Engineer: An exposed strand edge needs hydrogen-bond partners, while the greasy and charged patches around it need matching side chains. That is the problem this minibinder faces on a Xanthomonas 4'-phosphopantetheinyl transferase family protein.

The target sequence is: LWPEGFLGSLSHTDGVAVAIAMPTSAGANGIGLDIERVVAADQLEAIRSVALDASDCDALAALARVRGWPYALTLGFSAKESFYKATAATVGRFFDFAALRIEGCEPASGSVETRIATPLAPALPAGQAHRLRWVDVQPGLLLTSCVW

The starting binder is: MKWKRREYDDDDGLRVRVYANIEERILIIILFGDEDFDDDGRERRDFGDKRLRDRDLEESKLYKKLRKELHKEIEEMFEEIKEYKRRRR

This is the structural model for those sequences.
């Protein structure tokens, strides 16, 4: 469905759809995108239990002090989704959120620093670092992307 | 890294936002619809299923509109790259 010669990824949430595209000639192995509305306070336990362990939360704590935990946990979840989508074709199997560890983020540049915790593929070994990007599309709506 | 941003309305009046980075050759398109554009109309707060749900969106009206706008923007990106190369000669 993608135009010939392009990589792409799609995502949507209520009332919003997004796509990212990049020509294959740019040399990326994969690309992923995720758009999320910041979760409500009564959803924090659900998102944490599915996607984010204590180490991830520790890495997001500085952001949470500035933007709140709903925002920080939504960002962490979304980053892991973008990574999954960017790598799924190469990995070739389902893998858990725990396979990627969040190590920190840089709001000024819209970067989330991550590291692979479990070997996923020859090109994606444990210990490999990945810098993902994020932006606020509008208040309460964030977009993450992964290009590797 | 420089990103150019534009917004316009599509043929149906829906807001389209485009982020383009010509140097990195990355294009991001956002289509803002109304609630009638929800996928199967079943918003899920089951975060474990999210990875599978996005695959099912390929046939929605919203994705069809998004793909139309994406093809347009890819063509414009190609023309911009061609003009850049022509000027360097």

Analyst: Every structure and binding outcome here is computed from modelled complexes, not measured. The binder's third strand pairs with the target's Gly15 to Ala21 stretch, with two binder helices alongside. Replacements are always in the binder, and each mutant is compared with the parent, the best design so far.

Engineer: Is Asp39→His/Phe47→Met good or bad for binding?

Analyst: Neither, by prediction, so the parent stays. Phe47, in the first helix, rests against the target's Val39, Ala46, Ile47, Val50 and Phe77, whereas methionine finds no steady partner. Loop position 39 has none either way. The contacts don't explain why losing that packing costs so little.

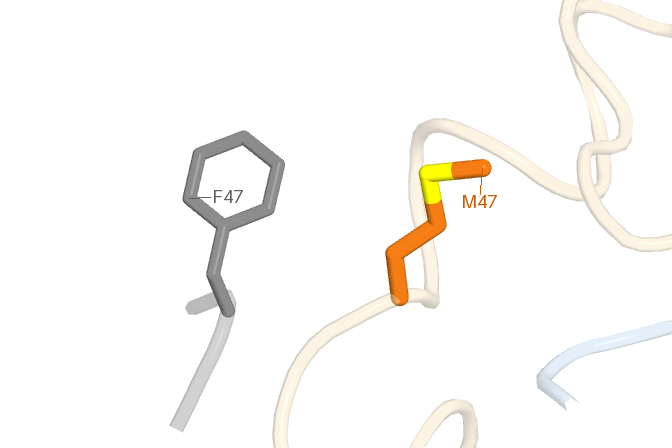
Phe47→Met, with the old binder overlaid on the new pose and no target residue near enough to draw; close-ups show old side chains gray, new ones orange and target residues blue. Each close-up shows one of several predicted models, with close polar atoms joined by dashes; the description keeps to bonds found in a majority of the models.

Engineer: Is the binder worse after Met1→Ala/Asp38→Ser?

Analyst: No, it is predicted to bind about the same, and neither is kept. Position 1 stays clear of the target. Serine at loop position 38 still touches the target's Asp14 and removes a pairing of like charges, without evident benefit.

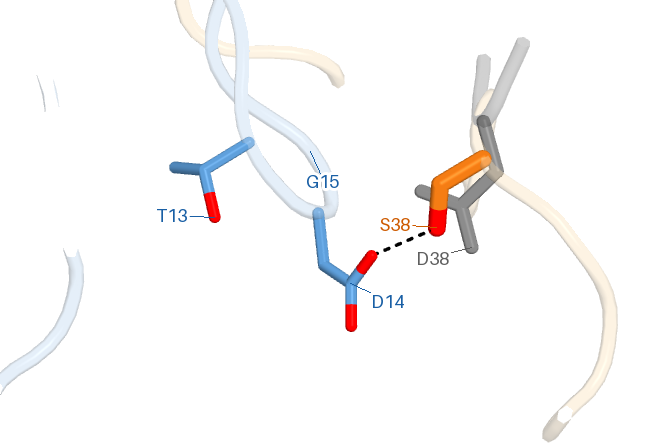
Asp38→Ser beside the target's Thr13, Asp14 and Gly15.

Engineer: Would you call Leu66→Phe/Phe78→Lys stronger or weaker?

Analyst: Neither; modelled binding is comparable, and the parent stands. Both sit in the second helix. Phe66 keeps leucine's contacts with the target's Ala17, Val18 and Ala19 and adds its Leu10, which the binder's Tyr63 gives up. Lys78 lies against the target's Phe6, as phenylalanine does.

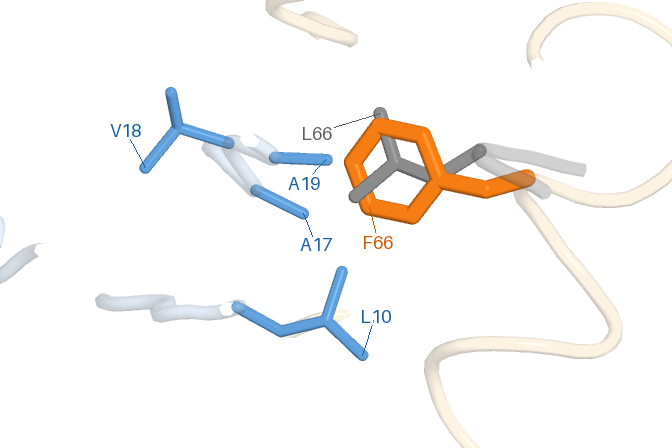
Leu66→Phe with the target's Leu10, Ala17, Val18 and Ala19.

Engineer: How does Glu24→Arg/Arg45→Lys stack up against the parent?

Analyst: Roughly level in the predictions, so it isn't adopted. Both are loop positions. Glu24 only grazes the target's Met22, while Arg24 brings a like charge near its Arg133. Lys45 loses arginine's contact with the target's Gln43.

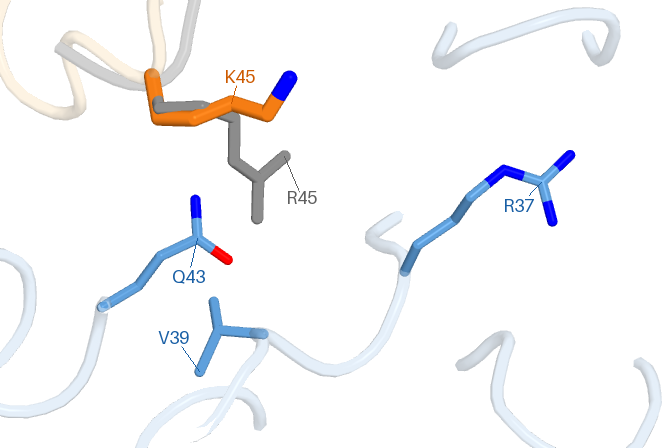
Arg45→Lys near the target's Arg37, Val39 and Gln43.

Engineer: Would Leu31→Glu/Leu62→His bind any differently?

Analyst: Yes, far more weakly by prediction, with no reliable placement on the target, so it is dropped. In the parent, Leu31 in the pairing strand bonds through its backbone to the target's Ala17, which Leu62 touches from the second helix. Two polar groups may suit that nonpolar spot poorly, though their effects can't be separated.

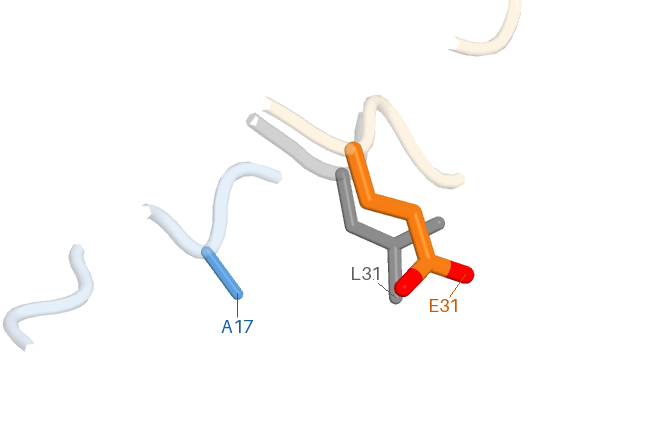
Leu31→Glu with the target's Ala17.

Engineer: Would Phe37→Met/Leu66→Phe disrupt binding?

Analyst: No, it enhances predicted binding and becomes the parent. Phe66 again reaches the target's Leu10 as well as Ala17 through Ala19. Loop position 37 has no steady contact before or after, but nearby Asp38 gains a hydrogen bond to the target's His12 and loses its repulsion with Asp14, which the binder's Glu35 now approaches instead. Since Phe66 brings no gain alongside Lys78, a loop adjustment may contribute.

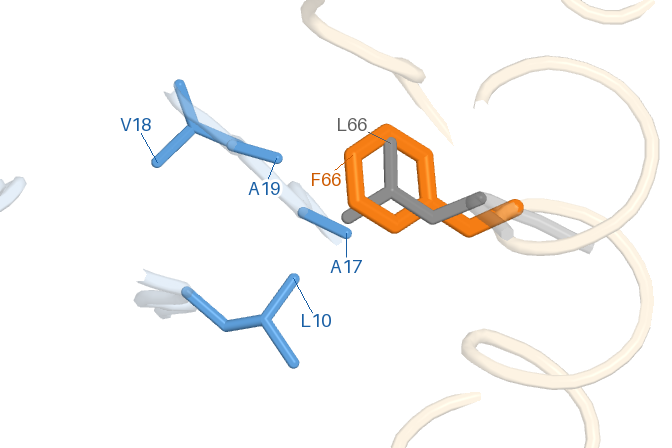
Leu66→Phe with the target's Leu10, Ala17, Val18 and Ala19.

Engineer: Good or bad for binding: Phe47→His/Phe78→Tyr?

Analyst: Bad, the models say, and it is set aside. His47 loses the target's hydrophobic patch around Ile47 and Phe77, Tyr78 loses its Phe6, and the binder's Asp38 no longer bonds to His12. Methionine also loses that patch without a penalty, so missing contacts at 47 can't be the whole explanation.

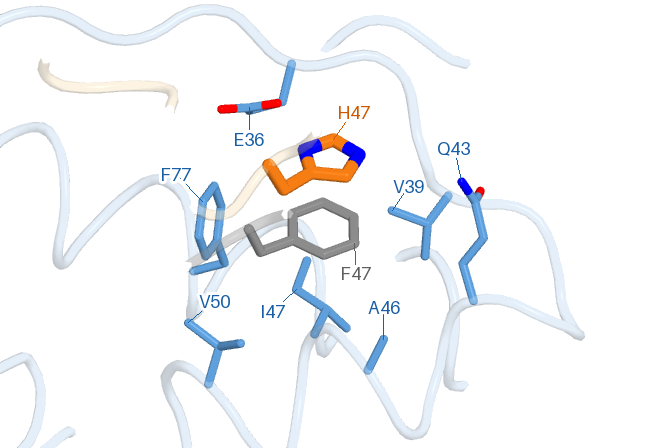
Phe47→His with the target's Glu36, Val39, Gln43, Ala46, Ile47, Val50 and Phe77.

Engineer: Is Glu35→Arg/Phe66→Ile a worse binder than the parent?

Analyst: Yes, it is expected to bind worse, so the parent holds. Arg35, in the loop after the pairing strand, still touches the target's Asp14 but trades repulsion there for repulsion with its Arg37. Ile66 keeps the target's Ala17 through Ala19 and loses Leu10. Its branched shape may also suit the helix less well, but either replacement could be responsible.

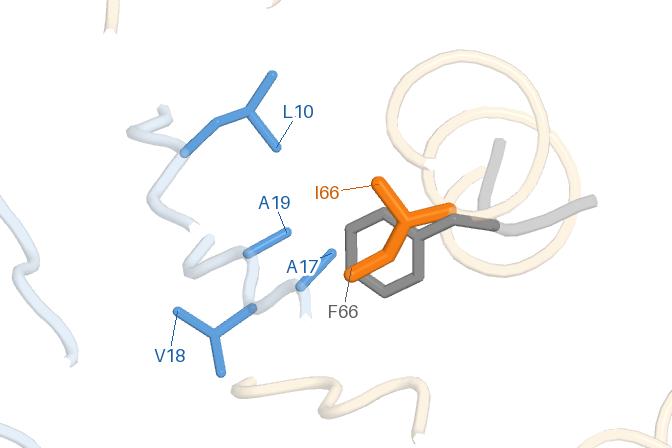
Phe66→Ile with the target's Leu10, Ala17, Val18 and Ala19.

Engineer: Is Leu31→His/Phe47→Tyr stronger or weaker?

Analyst: Weaker in the predictions, and it isn't kept. His31 preserves the backbone bond to the target's Ala17. Tyr47 retains the target's Ala46, Ile47, Val50 and Phe77 but loses Val39 and Gln43. Both add polarity in nonpolar surroundings, a plausible shared cost.

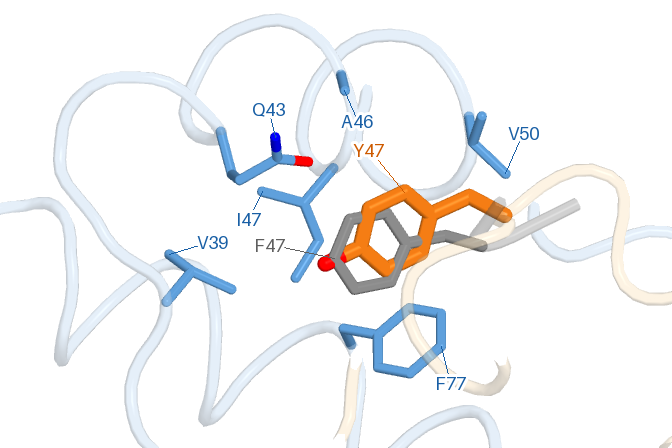
Phe47→Tyr with the target's Val39, Gln43, Ala46, Ile47, Val50 and Phe77.

Engineer: Where does Ile28→Pro/Ile29→Glu stand against the parent?

Analyst: Far behind in predicted binding, with no trustworthy docked arrangement, so it is discarded. Mid-strand, the parent's Ile28 touches the target's Ile20, while Ile29 both touches and backbone-bonds to its Ala19. Proline lacks a backbone NH and distorts strands, and glutamate brings charge to a nonpolar surface. Either could undo the pairing.

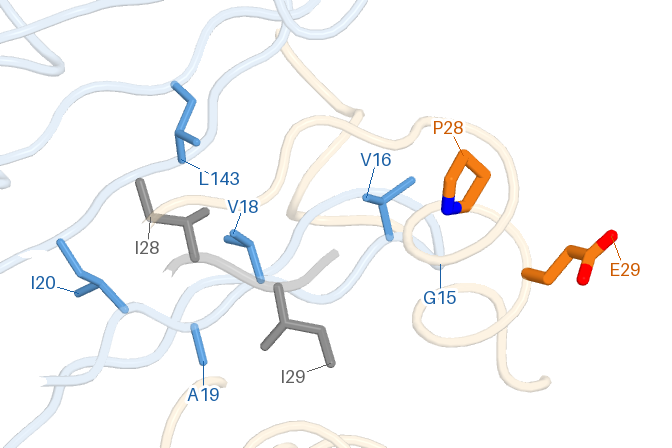
Ile28→Pro/Ile29→Glu overlaid on the parent's pose, with the target's Gly15, Val16, Val18, Ala19, Ile20 and Leu143.

Engineer: Would Met77→Phe/Phe78→Lys change binding?

Analyst: Yes, it is predicted to bind more strongly, and both carry forward in a new parent. In the second helix, Met77 skims the target's Pro23, whereas Phe77 skims its Phe6. Lys78 keeps the contact with Phe6, presumably through its hydrocarbon stem. Such small contact changes don't explain the gain.

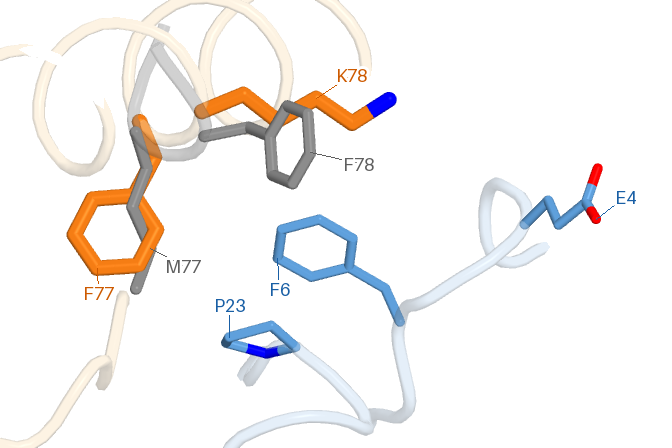
Met77→Phe/Phe78→Lys with the target's Glu4, Phe6 and Pro23.

Engineer: Would Leu31→Met/Phe66→Trp disrupt binding?

Analyst: Yes, modelled binding suffers, so neither stays. Met31 keeps the backbone bond to the target's Ala17, and Trp66 touches the same residues as phenylalanine. Elsewhere, the binder's Asp38, Arg44 and Tyr63 lose links to the target's His12, Asp14 and Leu1, respectively. The bulkier ring may be nudging the binder out of position.

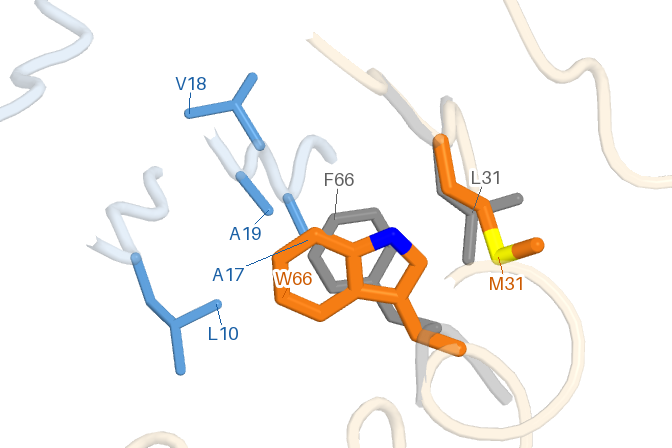
Leu31→Met/Phe66→Trp with the target's Leu10, Ala17, Val18 and Ala19.

Engineer: Is Asp40→Tyr/Arg51→Gln good or bad?

Analyst: Neither, as computed, and the parent is unchanged. Loop position 40 has no lasting contact in either form. From the first helix, Arg51 forms a salt bridge with the target's Glu81, bonds to the Phe95 backbone and touches Tyr84 and Phe97. Glutamine keeps only Tyr84, so that network looks dispensable here.

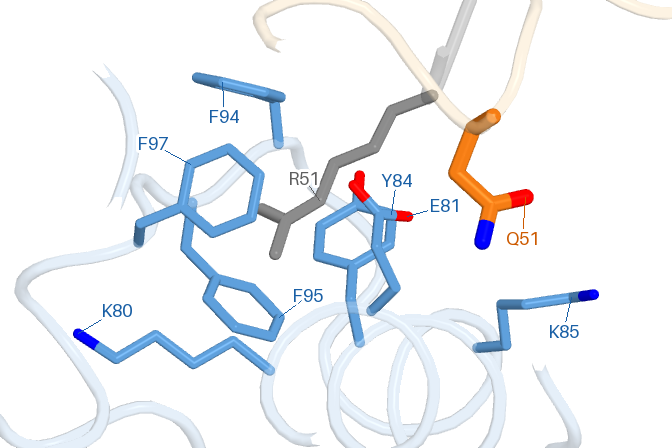
Arg51→Gln with the target's Lys80, Glu81, Tyr84, Lys85, Phe94, Phe95 and Phe97.

Engineer: Does Ile29→Thr/Leu31→Met make a worse binder?

Analyst: No, predicted binding is about the same, and the parent remains. The backbone bonds to the target's Ala19 and Ala17 survive, although threonine loses the side-chain contact with Ala19. The binder's Arg45 gains a salt bridge to the target's Glu36 as Asp38 loses its bond to His12. Tolerance of Met31 here points toward Trp66 as the earlier liability.

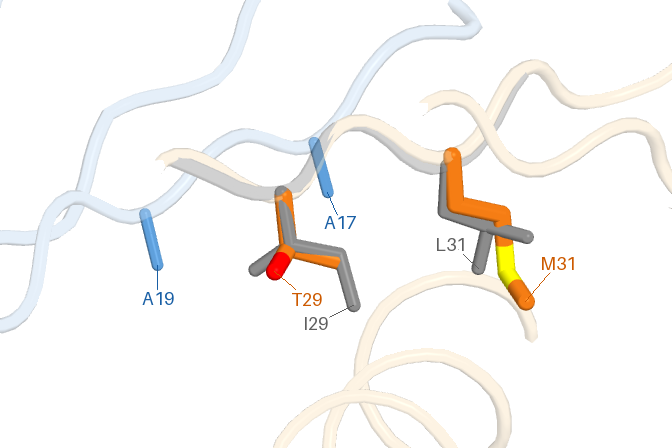
Ile29→Thr/Leu31→Met with the target's Ala17 and Ala19.

Engineer: Would Glu35→Lys/Phe66→Leu be stronger or weaker?

Analyst: Neither; the prediction is comparable, so it isn't taken up. Lys35 leaves the target's Asp14 and just brushes Gly15. Leu66 gives up the target's Leu10 but holds Ala17 through Ala19. Isoleucine loses that contact too, so reaching Leu10 can't by itself decide the outcome.

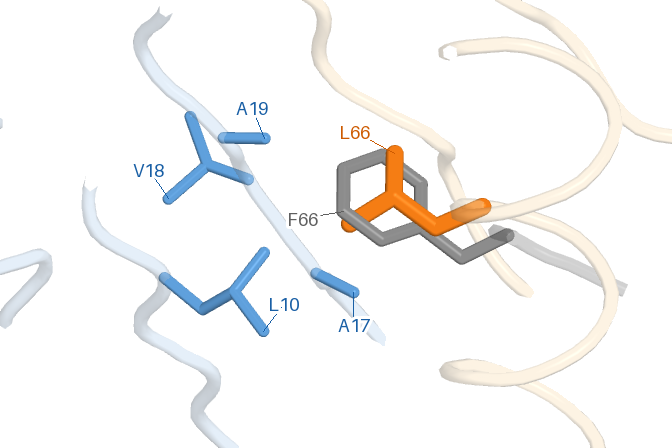
Phe66→Leu with the target's Leu10, Ala17, Val18 and Ala19.

Engineer: How does Glu35→Lys/Arg44→Ala compare with the parent?

Analyst: Roughly level in modelled binding, and the parent is retained. Lys35 touches the target's Asp14, as glutamate does, while Ala44 loses the loop arginine's salt bridge to it. That bridge seems unnecessary, unless the lysine's charge compensates.

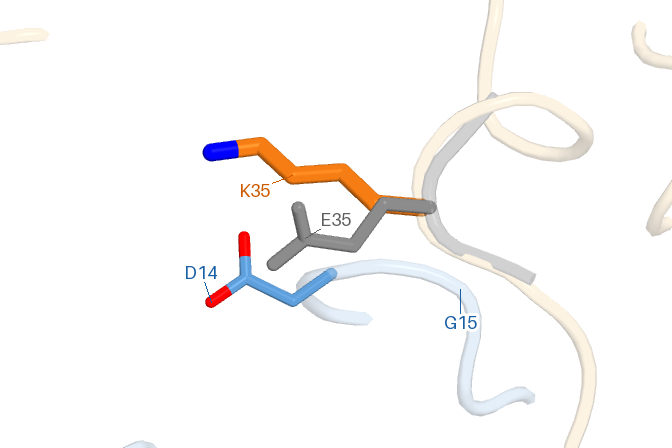
Glu35→Lys with the target's Asp14 and Gly15.

Engineer: Which design is best overall?

Analyst: The one carrying Phe37→Met/Leu66→Phe/Met77→Phe/Phe78→Lys. It is predicted to bind far better than the start, with a confidently modelled interface.

Its sequence is: MKWKRREYDDDDGLRVRVYANIEERILIIILFGDEDMDDDGRERRDFGDKRLRDRDLEESKLYKKFRKELHKEIEEFKEEIKEYKRRRR

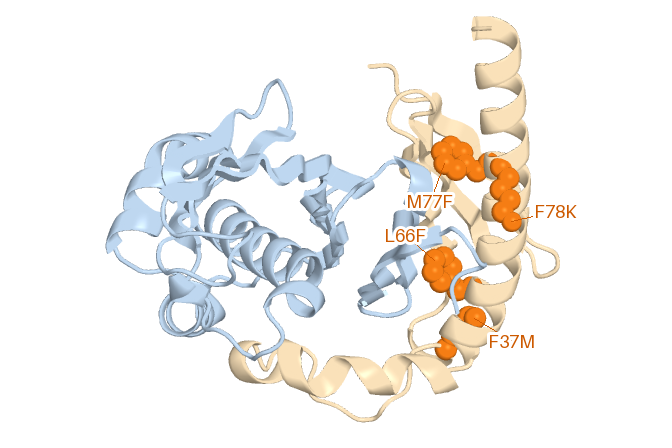
The final complex, with the target pale blue, the binder pale orange and side chains that differ from the start as orange spheres.

Engineer: So what does this target want from a binder?

Analyst: The predictions favor an intact strand, with binder positions 27, 29, 31 and 33 backbone-bonded to the target's Ala21, Ala19, Ala17 and Gly15. Nonpolar side chains at 26, 28, 30 and 32 cover the adjoining surface, and threonine at 29 with methionine at 31 is tolerated.

They also favor a hydrophobic face on the second helix: leucine at 62 and phenylalanine or leucine at 66, with Leu70 and Ile74 covering the target's Trp2. Met37 and the Phe77/Lys78 pair belong to the favored combination, though none earns credit alone. Phenylalanine fits the patch facing position 47, where methionine is also tolerated, and the salt bridges from Arg44 and Arg51 appear optional.

Above all, the predictions argue against proline or acidic residues in the pairing strand and polar groups at 31 and 62 together. Histidine or tyrosine at 47 and isoleucine or tryptophan at 66 also look unfavorable, though each of these warnings rests on paired replacements.